User: The target is the bacterial large ribosomal subunit protein uL6.

Target sequence: MAKLGRRPIKIPEGVKVEIKDNKVIVSGKKGKLEREIFPGLKVEVKDGQIFVINEVPKKHKKLYRKTDALHGLLRTLIFNMVKGVTEGFEKILEIHGVGYKAELKGKELILTLGFSHPVKVEIPEDIKVEIVRNTILFIRGIDKEKVGNFAAKIRAIYPPEPYKGKGIRYRGEYVRQKVGKAGVGATK

Starting minibinder: SDYHSPEFLAEQKRLLRELRANKGKSPAMARLYQQFKIEFRAGRFNRKLFDLFRERFEAFKIDNQ

Predicted complex (target, then binder):
């Protein structure tokens, strides 16, 4: 539902928003992001606020509603761009398992997860990784989608298993554990 | 992406001509033309984006008022 998607986005101090070449360009202290404007939408900046407007005539009811979904999506993307260039985004991963660890080596993340070889993952240019006690990974960047995608990629290498909870999980992630009566029925 | 094929480029040029010919019919059509022209000149079309434009063009084209 697009009710929140129709509210204007307040432009914080230190953020510049520019509409050029069918793109929204958002600049702040942490960097600069841009996003193409979907067909049938308009983006305006007025009185320190960003407005996303569905310009499909309402008489085209089906198309208007279809475009309204794009309106909501674009508003969310722009909102996240503003937050990204000011505060940034962060995902926190935890490695669970005896002897499992993460290390940084240049632009590579090296994961020791009990496999026959360590897993090496290249860190994208626009992502920063901080590791605490070799088991907690702070994944940071200004692009919410890229931060989320990279965190998901790392977790997918060894997702938490349901018995001992070994693997890589998000901080606070609920991991359903199988609870067997007397421990019977678990498969290896 | 599809935007490099001669066939897809021809589709883009055809829709650009159609949009230009129809831009005066309504404010919605005029804005659609402006968006399309920019994306075409920037070389940013893939099939999904192109189809979004064509869908809206066809709907606006049948608008007699």
């Amino acid at each position: 539902m697009a009710k929140l998607g129709r509210r204007p986005i307040k432009i914080p101090e230190g953020v510049k928003v520019e509409i050029k070449d069918n793109k929204v360009i958002v600049s702040g202290k942490k960097g600069k992001l841009e996003r193409e404007i979907f067909p049938g939408l308009k983006v305006e900046v007025k009185d320190g606020q960003i407005f996303v407007i569905n310009e499909v005539p309402k008489k085209h009811k089906k198309l208007y509603r279809k475009t309204d979904a794009l309106h909501g999506l674009l508003r969310t993307l722009i909102f996240n761009m503003v937050k990204g260039v000011t505060e940034g985004f962060e995902k926190i991963l935890e490695i669970h398992g005896v002897g499992y660890k993460a290390e940084l080596k240049g632009k590579e993340l090296i994961l020791t997860l009990g496999f026959s070889h360590p897993v090496k993952v290249e860190i994208p240019e626009d992502i920063k990784v901080e590791i605490v006690r070799n088991t907690i990974l702070f994944i940071r960047g200004i692009d919410k989608e890229k931060v989320g995608n990279f965190a998901a990629k790392i977790r997918a290498i060894y997702p938490p298993e349901p018995y001992k909870g070994k693997g890589i999980r998000y901080r606070g992630e609920y991991v359903r554990q199988k609870v067997g009566k007397a421990g019977v029925g678990a498969t290896k | 992406s599809d935007y490099h094929s001669p066939e897809f480029l021809a589709e883009q040029k055809r829709l650009l001509r159609e949009l230009r010919a129809n831009k005066g019919k309504s404010p919605a059509m005029a804005r659609l033309y402006q968006q399309f022209k920019i994306e075409f000149r920037a070389g940013r079309f893939n099939r999904k984006l192109f189809d979004l434009f064509r869908e809206r063009f066809e709907a606006f084209k049948i608008d007699n008022q």

Expert: Every structure and binding outcome discussed here comes from computational prediction rather than measurement.

User: Do R44M and L52A make this a better binder?

Expert: No, a far worse one is predicted, and the swaps are dropped. The binder's loop residue Arg44 makes a salt bridge with target Glu36 and a hydrogen bond to the Asp21 backbone, while its Leu52, in helix 3, rests on target Pro39. Methionine lacks the charge and alanine the reach, so either could matter, but the variant has no reliable placement to inspect.

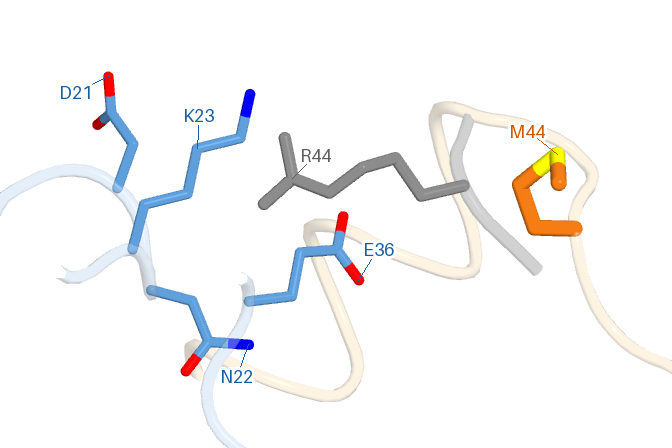
R44M beside target Asp21, Asn22, Lys23 and Glu36, with the old side chain gray, the new one orange and target residues blue. Only one of the repeated predictions is pictured each time, with dashes for its possible hydrogen bonds; the description keeps to bonds found in a majority of the models.

User: How does a variant with I38V, K48E and F60Y fare against the starting design?

Expert: It is predicted to fare better and becomes the working design. In helix 2, the binder's Val38 keeps isoleucine's packing against target Asp21 and Asn22. Position 48 makes no lasting contact either way, and Tyr60 touches target Pro57, where phenylalanine also reached Val56. These contacts don't explain the gain.

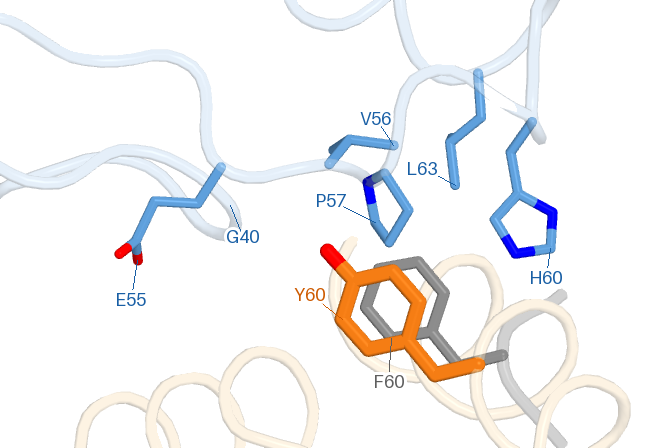
F60Y near target Val56, Pro57 and His60.

User: Explain what R31K and D63E do to binding.

Expert: They greatly impair predicted binding and are discarded. In the working design, Arg31 in helix 2 pairs with target Glu55, and Asp63 in helix 3 engages target Lys59 and His60. Both swaps preserve charge but alter reach, which may disturb those pairings. The variant's position is too uncertain to tell.

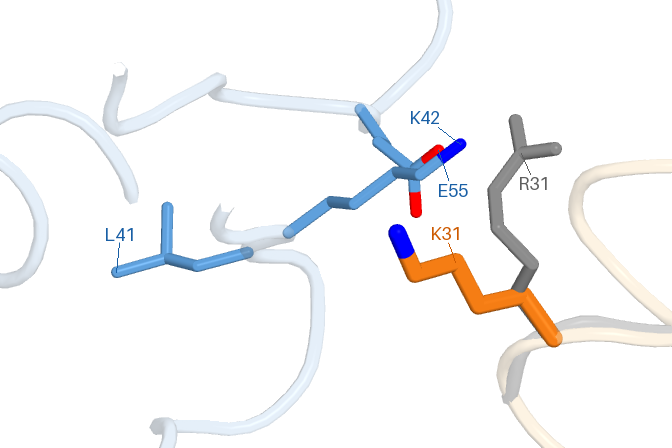
R31K near target Lys42 and Glu55, with the variant superimposed on the earlier design's pose.

User: Would a variant with A28Y and E39D be preferred over the working design?

Expert: No, the working design is expected to bind far better. Its Ala28 sits against target Pro57, and its Glu39 hydrogen-bonds to target Asn22. A bulky tyrosine might not fit, and a shorter aspartate might miss its partner, though the model finds no convincing arrangement to check this against.

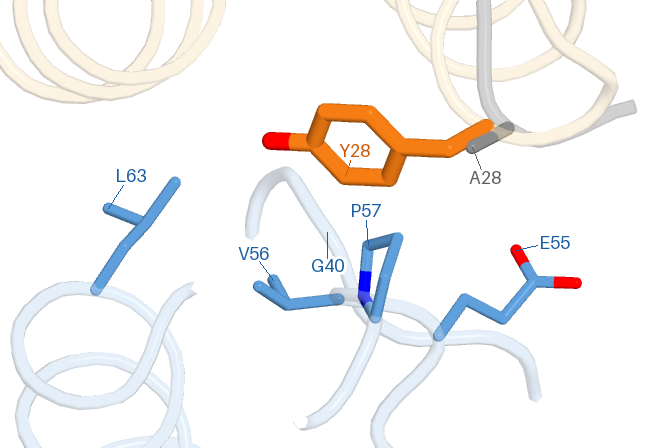
A28Y near target Glu55, Val56 and Pro57.

User: True or false: with Y3D and R56I, the binder no longer binds as well as the working design.

Expert: False; predicted binding improves, and both swaps are kept. Position 3 has no stable target contact before or after. In helix 3, the binder's Arg56 hydrogen-bonded to target Thr67 and the Pro39 backbone. Isoleucine gives up those bonds but still packs on Pro39 and Leu63, adding target Gly40 and Val56. A nonpolar side chain plausibly suits this greasy patch, although the swap is not tested alone.

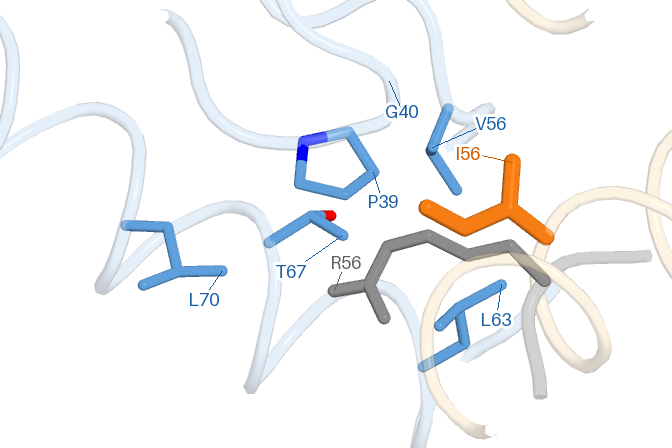
R56I among target Pro39, Gly40, Val56, Leu63 and Thr67.

User: I need a binder at least as good as the working design. Does a variant with E55A and D63E clear that bar?

Expert: Yes, it roughly matches it in the predictions, so the working design stays. The binder's Ala55, in helix 3, loses glutamate's salt bridge to target Lys66 but still touches Leu63. Its Glu63 keeps the bonds to target Lys59 and His60 and reaches Pro57. The Lys66 bridge may be dispensable, or new packing may compensate. Tolerance of D63E here also casts suspicion on R31K in the earlier pair.

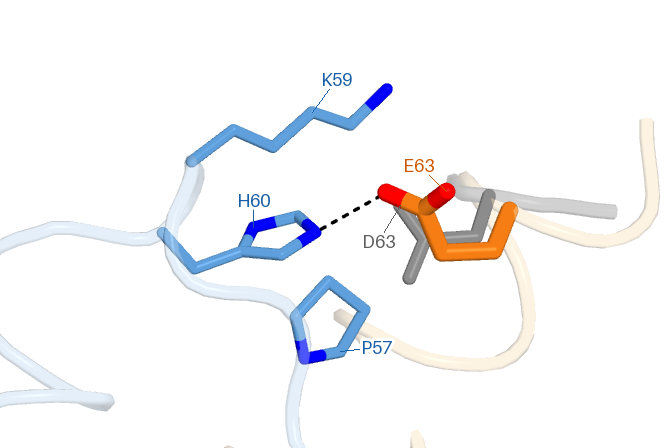
D63E beside target Pro57, Lys59 and His60.

User: Do Q35R and R44E improve the binder?

Expert: No, they are predicted to make it much worse. The binder's Gln35, in helix 2, hydrogen-bonds to target Asn22 and the backbone of Phe38, Gly40 and Leu41. Arginine trades that network for a backbone bond to Ile37, perhaps because it cannot both donate and accept as an amide does. Meanwhile, the binder's Glu44 loses the salt bridge to target Glu36, whose charge it now shares.

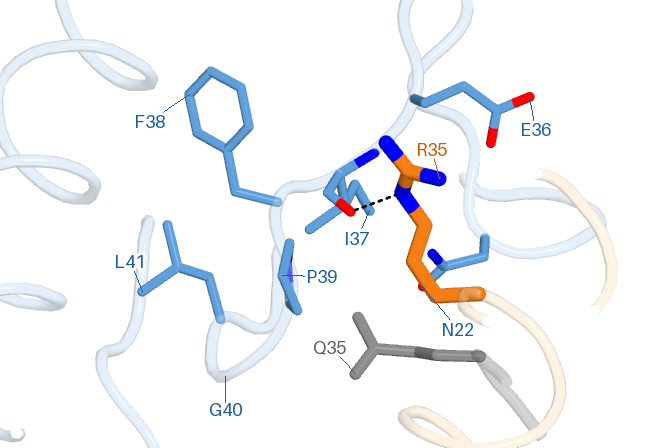
Q35R near target Asn22, Ile37, Phe38, Gly40 and Leu41.

User: Briefly, how does a variant with E39G, E55S and I56L fare?

Expert: It fares worse in the model and is set aside. The binder's Gly39 removes a like charge near target Glu36, but glycine tends to loosen helices. Ser55 loses the bridge to target Lys66, and Leu56 misses target Val56. The binder's Gln35 also loses its bond to Gly40, and Arg44 its salt bridge, so the cost may be spread out.

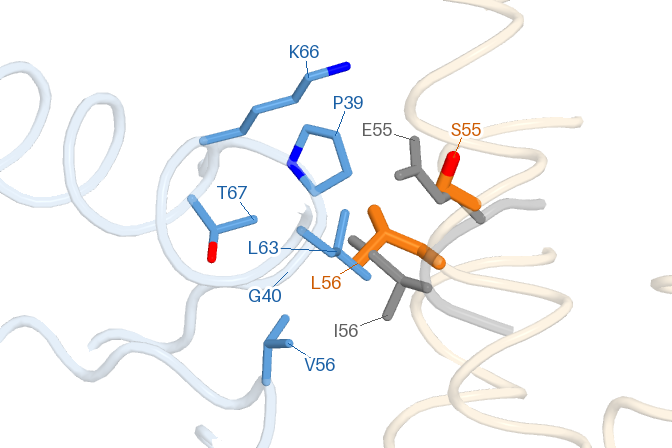
I56L and E55S near target Pro39, Val56, Leu63 and Lys66.

User: Explain the effect of V38N, L49Y and L52W on binding.

Expert: They sharply weaken predicted binding. The binder's Asn38 only grazes target Asp21 and Glu36, where valine packed against Asp21 and Asn22. In helix 3, Tyr49 stays on target Pro39, but Trp52 leaves it for Lys66 and Leu70. The larger rings may shift the binder, since its Gln35 also loses the bond to target Gly40.

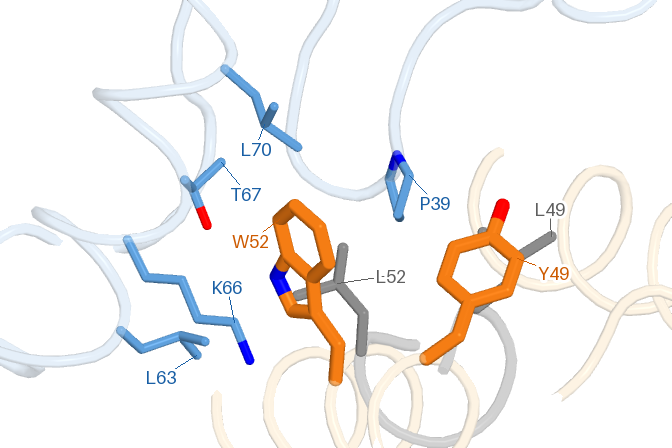
L52W and L49Y around target Pro39, Lys66 and Leu70.

User: Would E55P with Y60N be preferred for engaging the target?

Expert: No, the predictions strongly favor the working design. The binder's Pro55 still touches target Leu63 but cannot pair with Lys66. Alanine lost that bridge in a variant that held level, so proline's tendency to break helices is a likelier problem. The binder's Asn60 also gives up tyrosine's packing on target Val56 and only brushes Pro57.

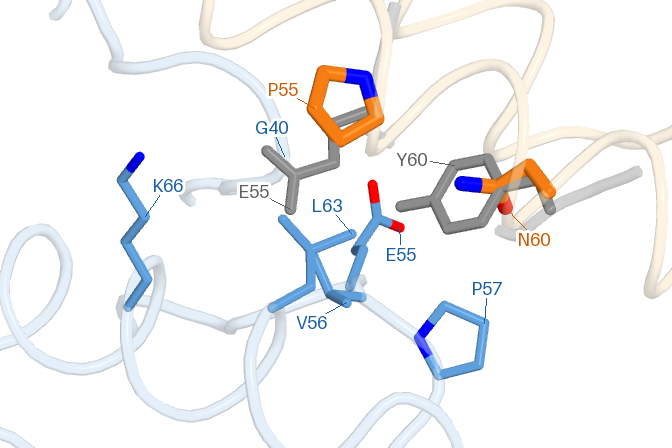
Y60N and E55P near target Val56, Pro57, Leu63 and Lys66.

User: True or false: with R44N and F53I, the binder falls behind the working design.

Expert: True, its predicted binding is much weaker. The binder's Ile53, in helix 3, touches target Pro39 as phenylalanine did, but the short, neutral Asn44 loses the salt bridge and packing with target Glu36. That is the more visible loss, and it fits the other variants that replace Arg44.

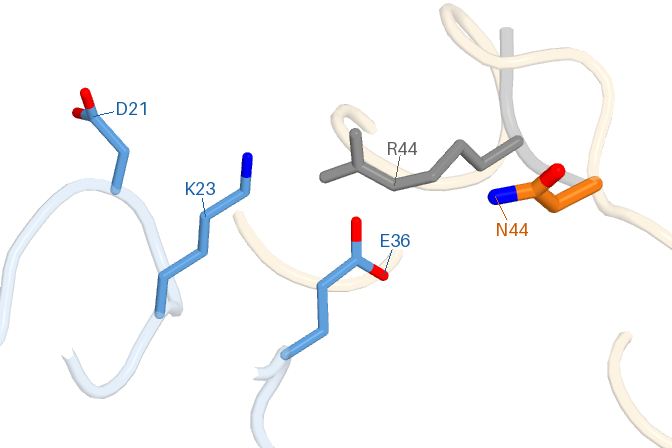
R44N near target Asp21, Lys23 and Glu36.

User: Is a variant with L49M, L52I and F53I at least as good as the working design?

Expert: No, it is predicted to fall short. All three binder positions still touch target Pro39, and only Ala28's packing on target Glu55 disappears, so the contacts explain little. The original side chains may fit the proline ring more closely, or support the helix better than isoleucines do.

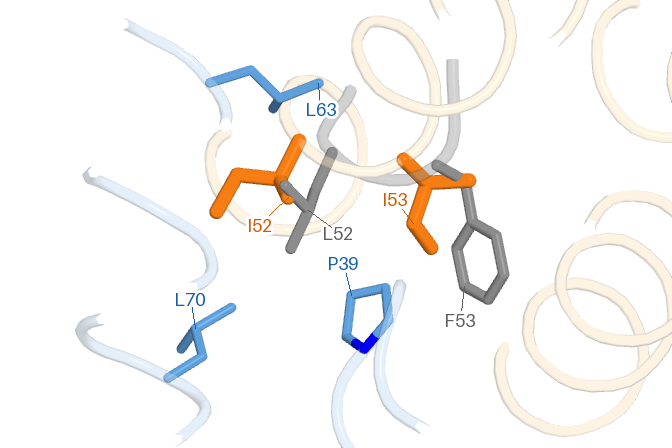
L52I and F53I near target Pro39, Leu63 and Leu70.

User: Do L32Q and E39A make a better binder?

Expert: No, a worse one, by prediction. The binder's Leu32, in helix 2, lightly touches target Pro39 and Gly40, while glutamine grazes only Gly40. Ala39 removes a like charge near target Glu36 and makes no lasting contact. The binder's Gln35 loses its bond to Gly40, so leucine may help seat this helix.

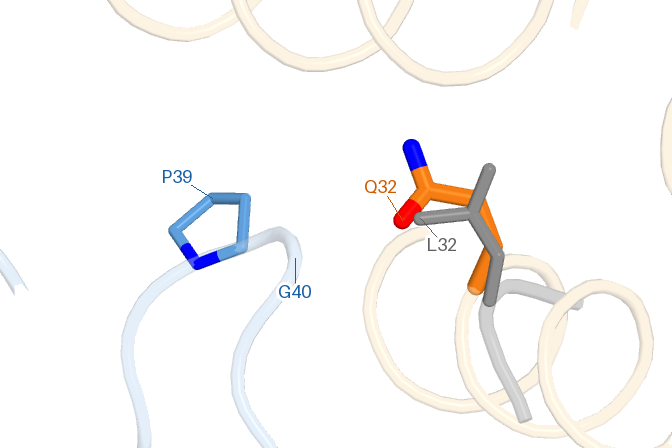
L32Q beside target Pro39 and Gly40.

User: How does a variant with R31D and E39A compare with the working design?

Expert: It is predicted to fare better and becomes the new working design. Binder position 31 lies between target Lys42 and Glu55. Arginine paired with Glu55 while sitting near the like charge of Lys42, and aspartate reverses that arrangement. Ala39 again removes the negative charge near target Glu36. Either swap could supply the gain, and this result points toward L32Q as the previous variant's liability.

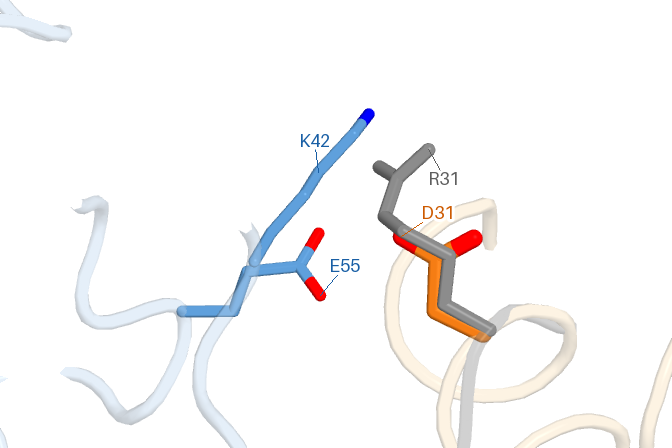
R31D between target Lys42 and Glu55.

User: Explain what D31Q and V38Q do to binding.

Expert: They impair computed binding and are dropped. The binder's neutral Gln31 loses the salt bridge to target Lys42 and only skims Leu41, Lys42 and Glu55. Its Gln38 packs on target Asp21 and Asn22 as valine did, which makes the lost charge pair the more apparent cause.

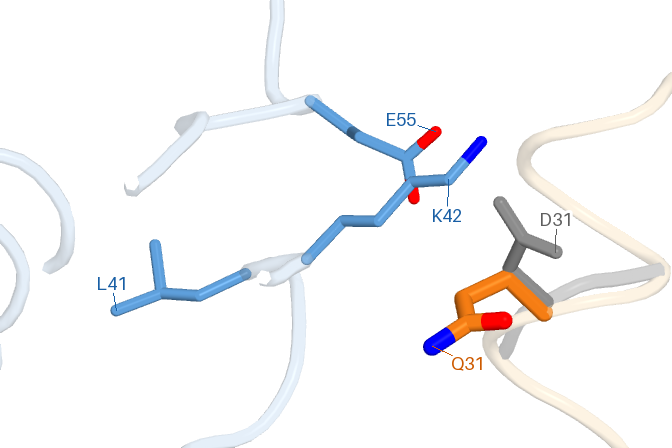
D31Q near target Leu41, Lys42 and Glu55.

User: Would a variant with D31F and I56V be preferred?

Expert: No, the working design is expected to bind much better. The binder's Phe31 lies against target Lys42 but pairs with neither neighboring charge. Its Val56 retains isoleucine's contacts with target Pro39, Val56 and Leu63, though it may fill the space less well. The binder's Gln35 also loses contacts with target Ile37 and Pro39.

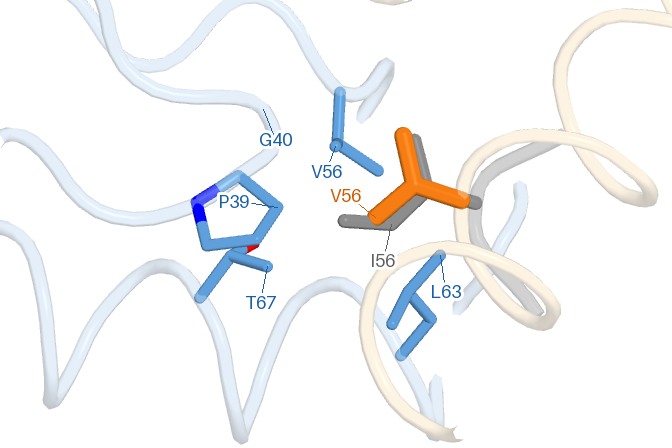
I56V among target Pro39, Val56 and Leu63.

User: True or false: with D31R and V38I, the binder no longer matches the working design.

Expert: False; it is predicted to bind about as well, and the working design stays. The binder's Arg31 restores the bridge to target Glu55 in place of the one to Lys42, and Ile38 packs on target Asp21 and Asn22 like valine. Either charge seems workable at position 31, which hints that E39A contributed to the earlier gain.

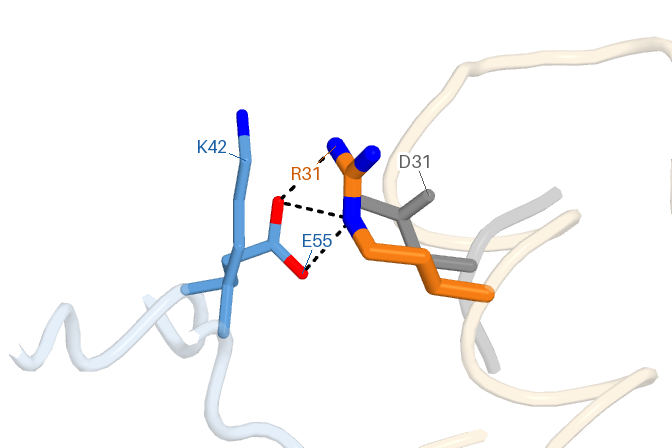
D31R between target Lys42 and Glu55.

User: Which design comes out best, and what does this target want from a binder?

Expert: The best carries Y3D, R31D, I38V, E39A, K48E, R56I and F60Y. It is predicted to bind far better than the starting design, with a confidently modelled interface.

Final sequence: SDDHSPEFLAEQKRLLRELRANKGKSPAMADLYQQFKVAFRAGRFNRELFDLFREIFEAYKIDNQ

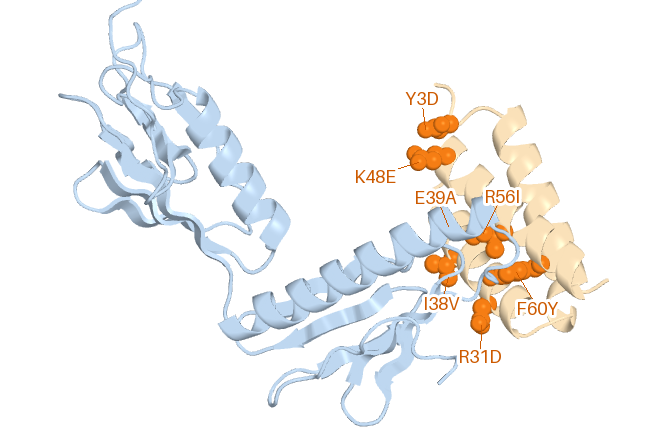
The whole final complex, with the target pale blue, the binder pale orange and side chains that differ from the start as orange spheres.

Because the swaps come in groups, each position's role is an inference. The predictions favor a nonpolar core, with the binder's Leu49, Leu52 and Phe53 around target Pro39 and its Ile56 spanning target Pro39, Val56 and Leu63. They also favor Gln35 for bonding to target Asn22 and the backbone from Ile37 to Leu41, and Arg44 for pairing with target Glu36.

Around these, the preferred binder has aspartate or arginine at 31 between target Lys42 and Glu55, valine or isoleucine at 38 against Asp21 and Asn22, an aromatic ring at 60 near Val56, and an acid at 63 for Lys59 and His60. Small alanines at 28 and 39 and leucine at 32 appear suitable.

The predictions argue against replacing Gln35 or Arg44, putting lysine or a neutral residue at 31, resizing the side chains around target Pro39, or placing proline or glycine within the binding helices.